The surface that this binder covered on its target, a DUF2132 domain-containing protein from Comamonadaceae, was a patch of helix and loop with aromatic side chains at its centre and charged ones around them. All structures and binding outcomes described here were computed, and none was measured.

Target sequence: MAAPSSAAPPAVPPQPGNPLHGVTLEAIVTALAEHYGWEDLGQRINIRCFTSEPSVASSLKFLRKTPWAREKVESLYLFMLRENRRASPPVHNFPPPRT

Starting minibinder, 94 residues: SEEAEEDAEEIRELIAEAAELIYDDSPPDIQSALQAATDMLNEPDEYGMDFFESVMEENLRRYRRRSRRRNRGRVIRVFRRIIRVFRRRWRRLQ

Co-folded model of the target and the binder:
Amino acid sequence: MAAPSSAAPPAVPPQPGNPLHGVTLEAIVTALAEHYGWEDLGQRINIRCFTSEPSVASSLKFLRKTPWAREKVESLYLFMLRENRRASPPVHNFPPPRT
Amino acid sequence: SEEAEEDAEEIRELIAEAAELIYDDSPPDIQSALQAATDMLNEPDEYGMDFFESVMEENLRRYRRRSRRRNRGRVIRVFRRIIRVFRRRWRRLQ
Repeated sequence: MAAPSSAAPPAVPPQPGNPLHGVTLEAIVTALAEHYGWEDLGQRINIRCFTSEPSVASSLKFLRKTPWAREKVESLYLFMLRENRRASPPVHNFPPPRT
Repeated sequence: SEEAEEDAEEIRELIAEAAELIYDDSPPDIQSALQAATDMLNEPDEYGMDFFESVMEENLRRYRRRSRRRNRGRVIRVFRRIIRVFRRRWRRLQ
């Protein structure tokens, strides 16, 4: 009884309102770092906590005190979620992109 | 360099001018721009110049669309001058 891939956990098409409800900043930074890697993340959002000895902990310290940078990080996370929905076709084997 | 220090002083004066223009009520977009400029002046090694400029321009675009204040255009011009002086200072420090 494995769950079919069409029952993916983020099947919450967003409730209208706050798309980040219940999502911690720690989860956001962790997910971005796992998805992009720190190097690509720092190229997309050029702040020192992503480009110099990056870690989730140091990033949280900086982003909590710098709301204008945090807004950009949150926006990139939402962009990533939209890309994940588009990149997860329901029924086809999707070959990995060559890079 | 003496020129880079003059640029920093000019930025401080422009930030003070912007703060005076929005003293009584500042929408979040322009508060964010003012904070970003202050942070960039105080900790320039924490941010890339292109990232900083991108943040400033987005906040100014939102402010232009949302603000109904008569001084909106003057506020935007002061912030755009701030960005230009930051870019000049950045080039001098490379």

The target's Trp68 lay against Gln35 and Ala36 from the binder's second helix, Tyr47 from the following loop, and Phe51 and Val55 from the third helix, and it hydrogen-bonded to binder Asp39. The binder's Glu46 and Gly48 paired backbone to backbone with the target's Arg48 and Asn46, while binder Glu58 and Arg62 formed salt bridges with target Lys72 and Glu71. Each trial altered the best design so far, called the template, and was compared with it.

## Trial 1: V55E

Binder Val55 rested against the target's Trp68 and Lys72, and V55E made it acidic. On the prediction, I'd call this change a heavy loser for binding the target. No reliable complex emerged. Glutamate might seem a good partner for lysine, but burying a charge beside the tryptophan probably cost more than any pairing could repay.

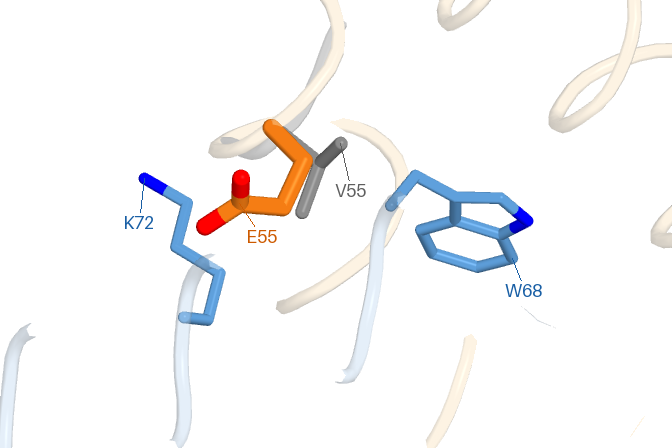
V55E laid onto the template's pose, with the old side chain in gray, the new one in orange and target Trp68 and Lys72 in blue. Only one of the repeated predictions is pictured each time, with dashes for its possible hydrogen bonds; the discussion ignores those that don't recur across predictions.

## Trial 2: S32Q, A36L, D45R, Y47W

Binder Ser32 and Asp45 grazed target Trp68 and Arg48, respectively. Ala36 sat against Trp68, and Tyr47 against both Trp68 and target Phe62. As far as predicted binding went, replacing all four was highly detrimental. The variant could not be placed with confidence. Crowding around Trp68 or repulsion between arginines could have been responsible, but no change was isolated.

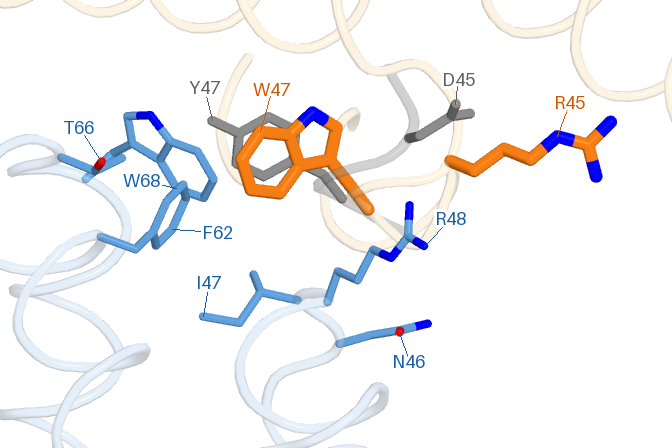
Y47W and D45R, with target Arg48, Phe62 and Trp68.

## Trial 3: E43D, E46F, Y47F, R89W

In the binder's loop, Glu46 held target Arg48 and Tyr47 met the aromatic pair, while binder Glu43 and Arg89 had no steady partner. Should the binder carry these four changes, its affinity was predicted to fall steeply. No dependable arrangement was found. Losing the acid beside Arg48 was one plausible cause among several.

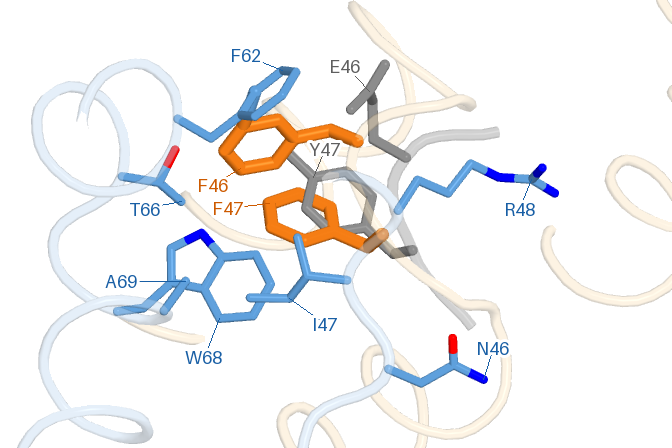
Y47F and E46F near target Arg48, Phe62 and Trp68.

## Trial 4: D45E

D45E added a methylene to binder Asp45, which only brushed target Arg48. Of the two, the template and the variant, the better predicted binder was by far the variant, and it became the template.

Glu45 still made only glancing contact with Arg48, but neighbouring Glu46 now lay against target Phe62, and binder Arg62 came near the like charge of target Lys72. The longer acid may have let the loop settle better, though these contacts hardly explained so large a gain.

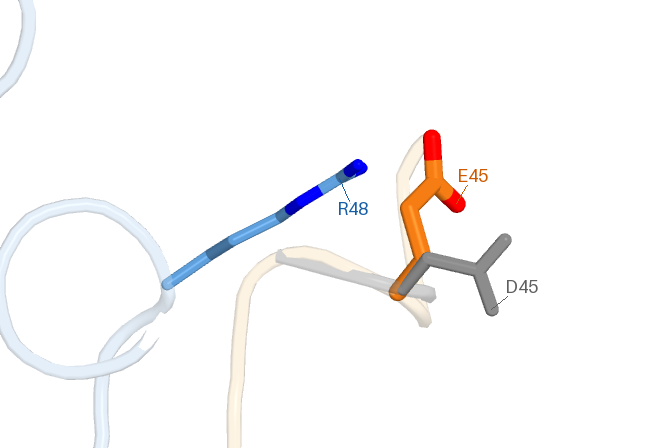
D45E beside target Arg48.

## Trial 5: Y47Q

Y47Q exchanged the binder ring that touched target Phe62 and Trp68 for a flexible amide. In this variant, predicted recognition of the target was far poorer. Its bound position was uncertain, probably because glutamine offered too little nonpolar surface to the two aromatic rings.

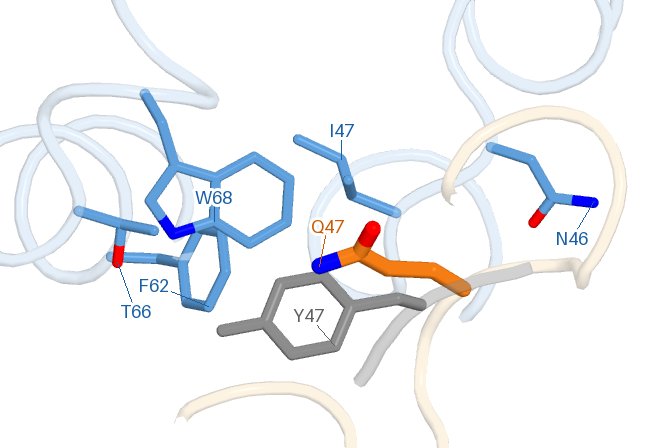
Y47Q laid onto the template's pose, with target Phe62, Thr66 and Trp68.

## Trial 6: E45L

E45L put a hydrocarbon side chain where binder Glu45 skimmed target Arg48. I'd call it a loser for predicted binding, by a wide margin. Leu45 touched Arg48 just as lightly, and binder Arg62 no longer sat close to target Lys72. Neither observation accounted for the loss. Since aspartate also did much worse than glutamate, both charge and reach may have mattered here.

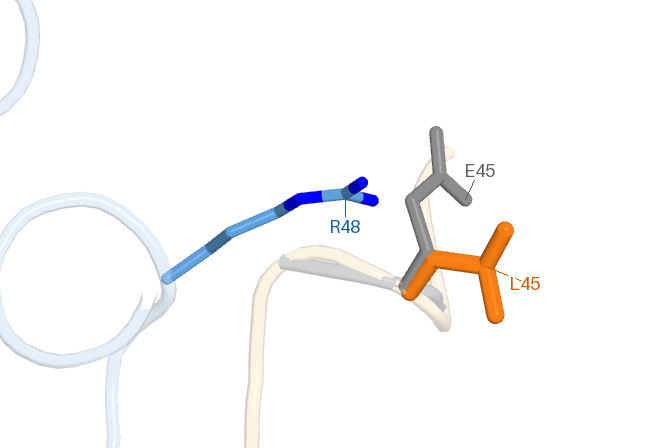
E45L beside target Arg48.

## Trial 7: V55K

V55K placed a positive charge where binder Val55 met target Trp68 and Lys72. For computed binding, it was strongly detrimental, and no trustworthy complex resulted. Repulsion from Lys72 may have contributed, but the failure of both charges suggested that the position needed a compact, nonpolar side chain.

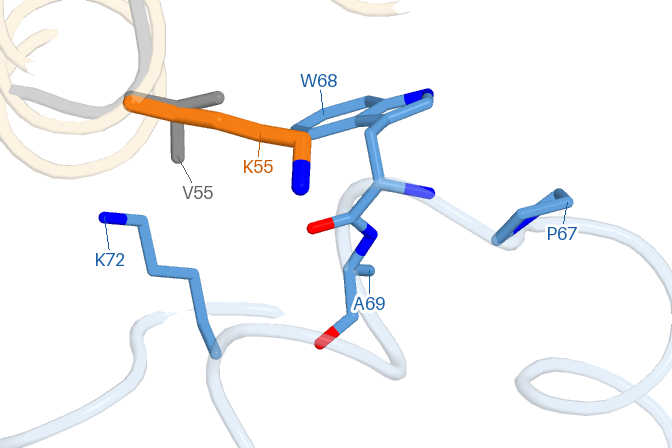
V55K overlaid on the template's pose, near target Trp68 and Lys72.

## Trial 8: Q35Y, E46W, E58S, R62N

Binder Gln35 leaned on target Trp68, and Glu46 touched target Phe62 while forming a salt bridge and a backbone bond with Arg48. Binder Glu58 by now only grazed target Lys72, and Arg62 paired with target Glu71. With all four replaced, affinity was expected to drop sharply. The binder found no convincing seat, perhaps because several charged partners vanished just as two bulky rings arrived.

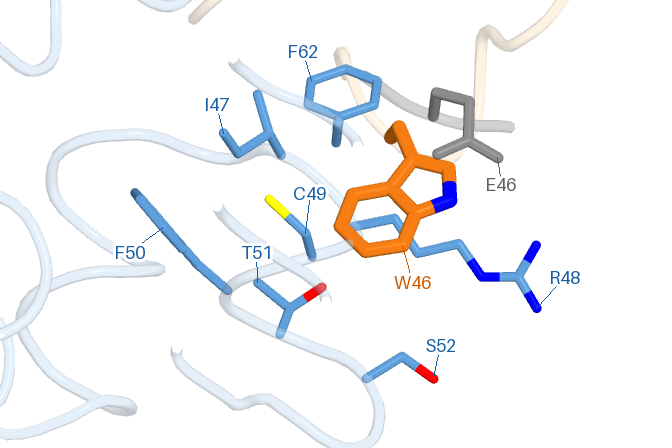
E46W laid onto the template's pose, with target Arg48 and Phe62 among its neighbours.

## Trial 9: A36I, E46G, Y47F, F51L

Binder Ala36, Tyr47 and Phe51 all bordered target Trp68, and Glu46 held target Arg48. Between the template and this variant, the prediction greatly preferred the template. The variant's contacts could not be assigned. Reshaping the pocket for Trp68 while loosening the loop with glycine may have disturbed too much at once.

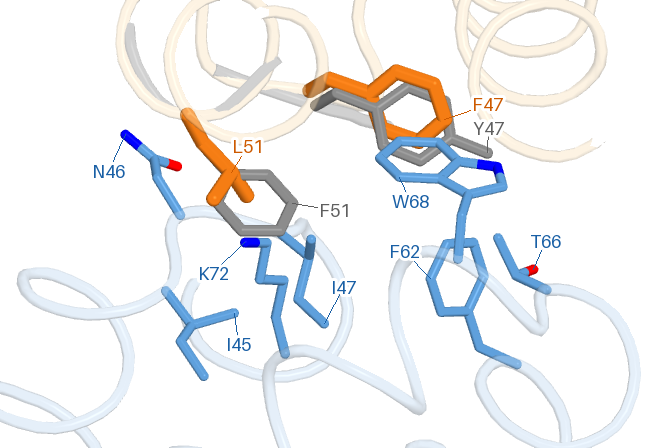
F51L and Y47F on the template's pose, with target Phe62, Trp68 and Lys72.

## Trial 10: F51N

Binder Phe51 spanned the target's Ile45, Asn46 and Ile47 in a loop and its Trp68 and Lys72 in a helix. In the F51N variant, modelled recognition was much poorer, with no well-defined binding mode. A small, polar asparagine presumably could not fill this largely hydrophobic space between loop and helix.

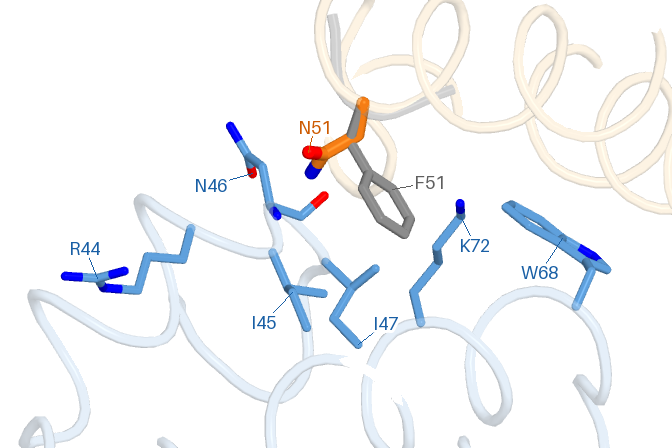
F51N on the template's pose, among target Ile45, Asn46, Ile47, Trp68 and Lys72.

## Trial 11: A36S

A36S added a hydroxyl to the binder methyl group that rested on target Trp68. Going by the computation, I'd call it a big loser for binding. Ser36 still lay against the ring, so no lost contact explained the result. A likely cost was stripping water from the hydroxyl without giving it a hydrogen bond in return.

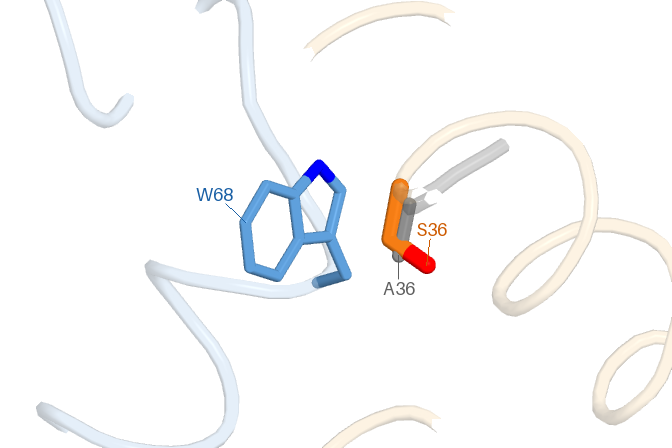
A36S with target Trp68.

## Trial 12: I30A, E43N, E45D, R89Y

Binder Ile30, Glu43 and Arg89 made no lasting contact with the target, and Glu45 just reached its Arg48. Where predicted binding was concerned, these changes were very detrimental, leaving the binder's placement unresolved. E45D undid the favourable change of trial 4 and was a natural suspect, though I30A might also have weakened the binder's own fold.

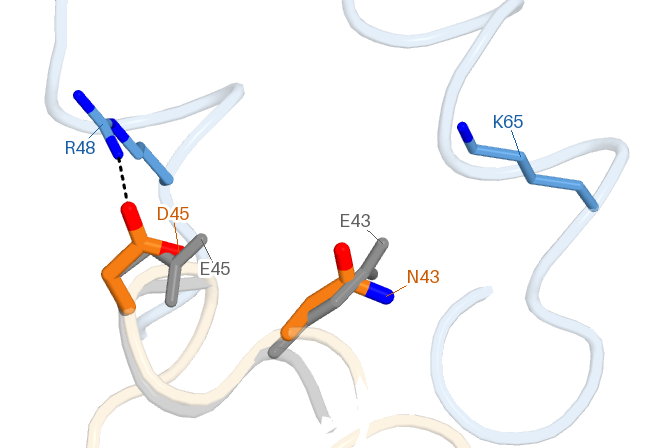
E45D and E43N, with target Arg48 and Lys65.

## Trial 13: Y47I

Y47I swapped the binder tyrosine lying on target Phe62 and Trp68 for a branched aliphatic residue. Should the binder carry it, affinity was predicted to rise, and this variant became the template.

The isoleucine kept the contact with Trp68 but gave up Phe62, and binder Glu43 gained a salt bridge to target Lys65. Unlike glutamine, isoleucine preserved a nonpolar face for the tryptophan, and it may have let the loop shift toward the lysine.

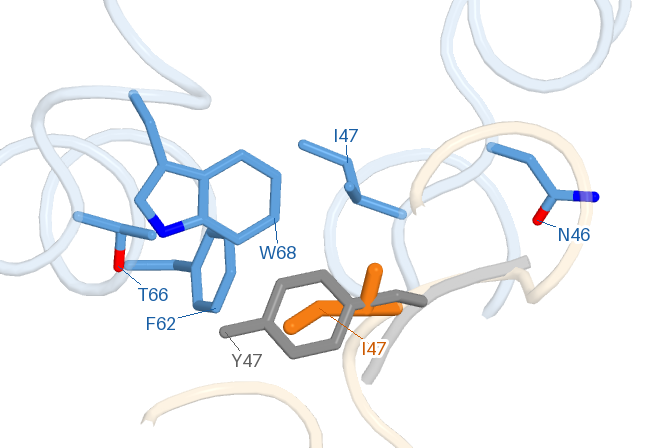
Y47I near target Phe62, Thr66 and Trp68.

## Trial 14: Y23K, P27S, S32L, N59K

Binder Ser32 lightly touched target Trp68, whereas Tyr23, Pro27 and Asn59 had no consistent contact. Of the two designs, the better predicted binder was the variant, so all four changes were carried forward.

Leu32 nestled against target Pro67 and Trp68, and Lys59 formed a salt bridge with target Glu71. Lys23 and Ser27 remained without steady partners. The added hydrophobic cover and charge pair were the likeliest contributors, although neither was tested alone.

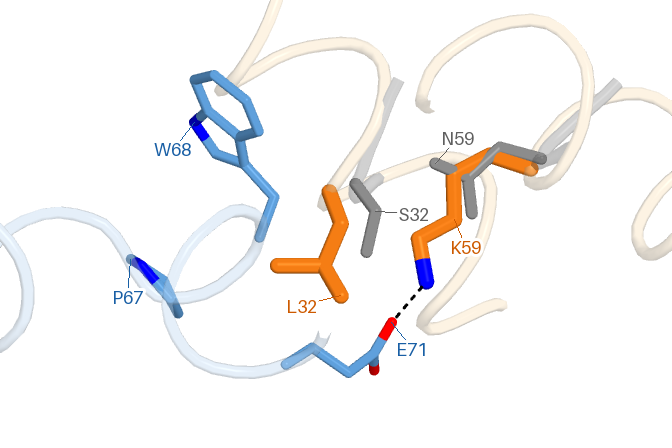
S32L and N59K, with target Pro67, Trp68 and Glu71.

## Trial 15: I47F

I47F put a ring in place of the binder's Ile47, which contacted target Trp68. In this variant, predicted recognition was intact, about level with the template, which was retained.

Phe47 reached the target's own Ile47 as well as Phe62, Thr66 and Trp68. Binder Arg62 regained a salt bridge to target Glu71, while Glu43 lost its bridge to target Lys65. Gains and losses may have cancelled, a reminder that broader contact need not improve a design.

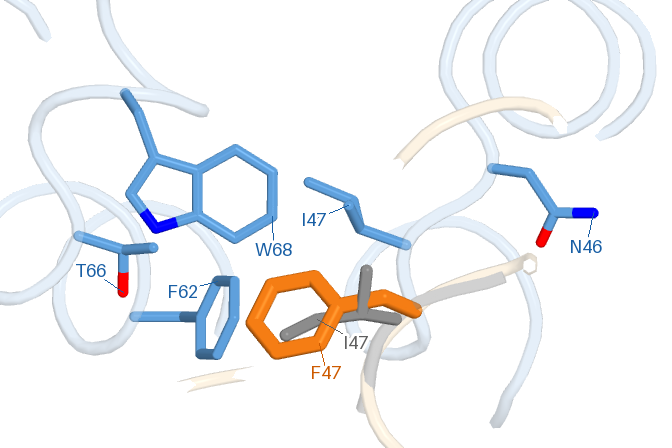
I47F among target Ile47, Phe62, Thr66 and Trp68.

## Trial 16: A36I

A36I enlarged binder Ala36 where it faced target Trp68. I'd call it a severe loser for modelled binding. Ile36 still touched the tryptophan, but binder Leu32 lost target Pro67, and Gln35 lost Trp68. The extra bulk probably propped the second helix away from the target. Together with A36S, this suggested a site that needed to be both small and nonpolar.

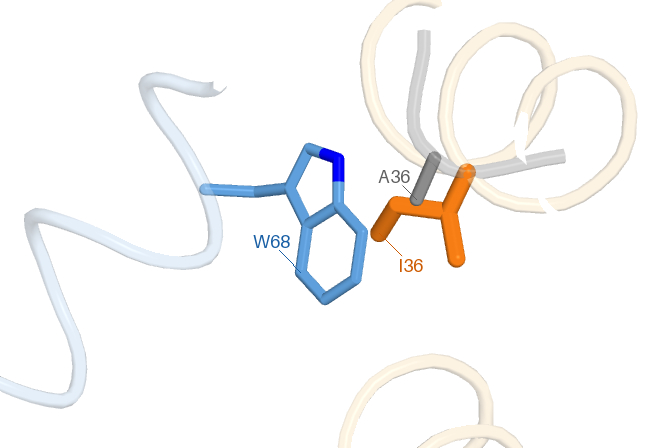
A36I with target Trp68.

## Trial 17: E43Y, E45K, E46A, K59H

Binder Glu43, Glu46 and Lys59 formed salt bridges with target Lys65, Arg48 and Glu71, respectively, and Glu45 brushed Arg48. As far as expected binding went, replacing them was deeply detrimental. No credible complex was obtained. The loop had lost three acids and gained a lysine opposite basic target residues, which probably spoiled the charge match, though the individual effects could not be separated.

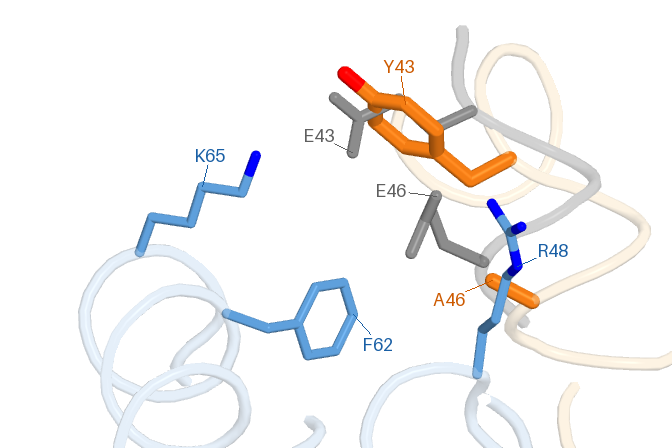
E46A and E43Y laid onto the template's pose, with target Arg48, Phe62 and Lys65.

## The final design and the target's preferences

The best design was the variant from trial 14, carrying Y23K, P27S, S32L, D45E, Y47I and N59K. It was predicted to bind far better than the starting design, with a confidently modelled interface.

Final sequence: SEEAEEDAEEIRELIAEAAELIKDDSSPDIQLALQAATDMLNEPEEIGMDFFESVMEEKLRRYRRRSRRRNRGRVIRVFRRIIRVFRRRWRRLQ

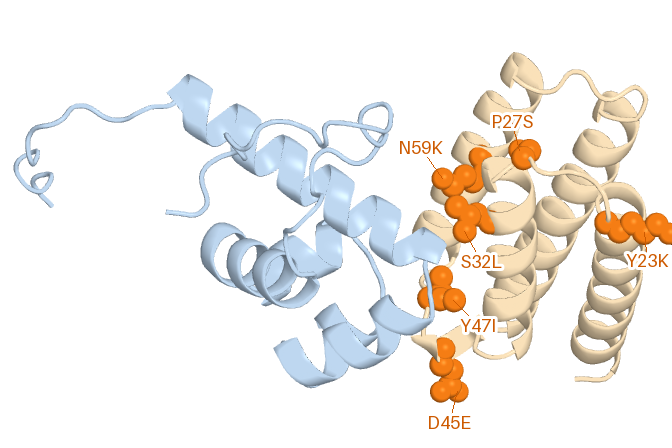
The final complex, with the target in pale blue, the binder in pale orange and the side chains that differ from the start as orange spheres.

Above all, the predictions favoured a snug, nonpolar pocket around the target's Trp68. On the binder, that meant alanine at 36, phenylalanine at 51, valine at 55, and isoleucine or phenylalanine at 47. Leucine at 32 extended the cover to target Pro67, though it arrived alongside other changes. Binder Gln35, Asp39 and Gly48 also contributed contacts but were never varied alone.

Around that pocket, the favoured design matched the target's charges. Its loop offered glutamates at 43, 45 and 46 toward target Lys65 and Arg48, and its third helix set Glu58 against target Lys72 and Lys59 against target Glu71. Among these, only Glu45 was supported by single changes, outperforming both aspartate and leucine despite its light contact.

The predictions argued against either charge at binder position 55, a polar amide at 47 or 51, and a hydroxyl or added bulk at 36. Less directly, they also argued against removing the acids from the loop.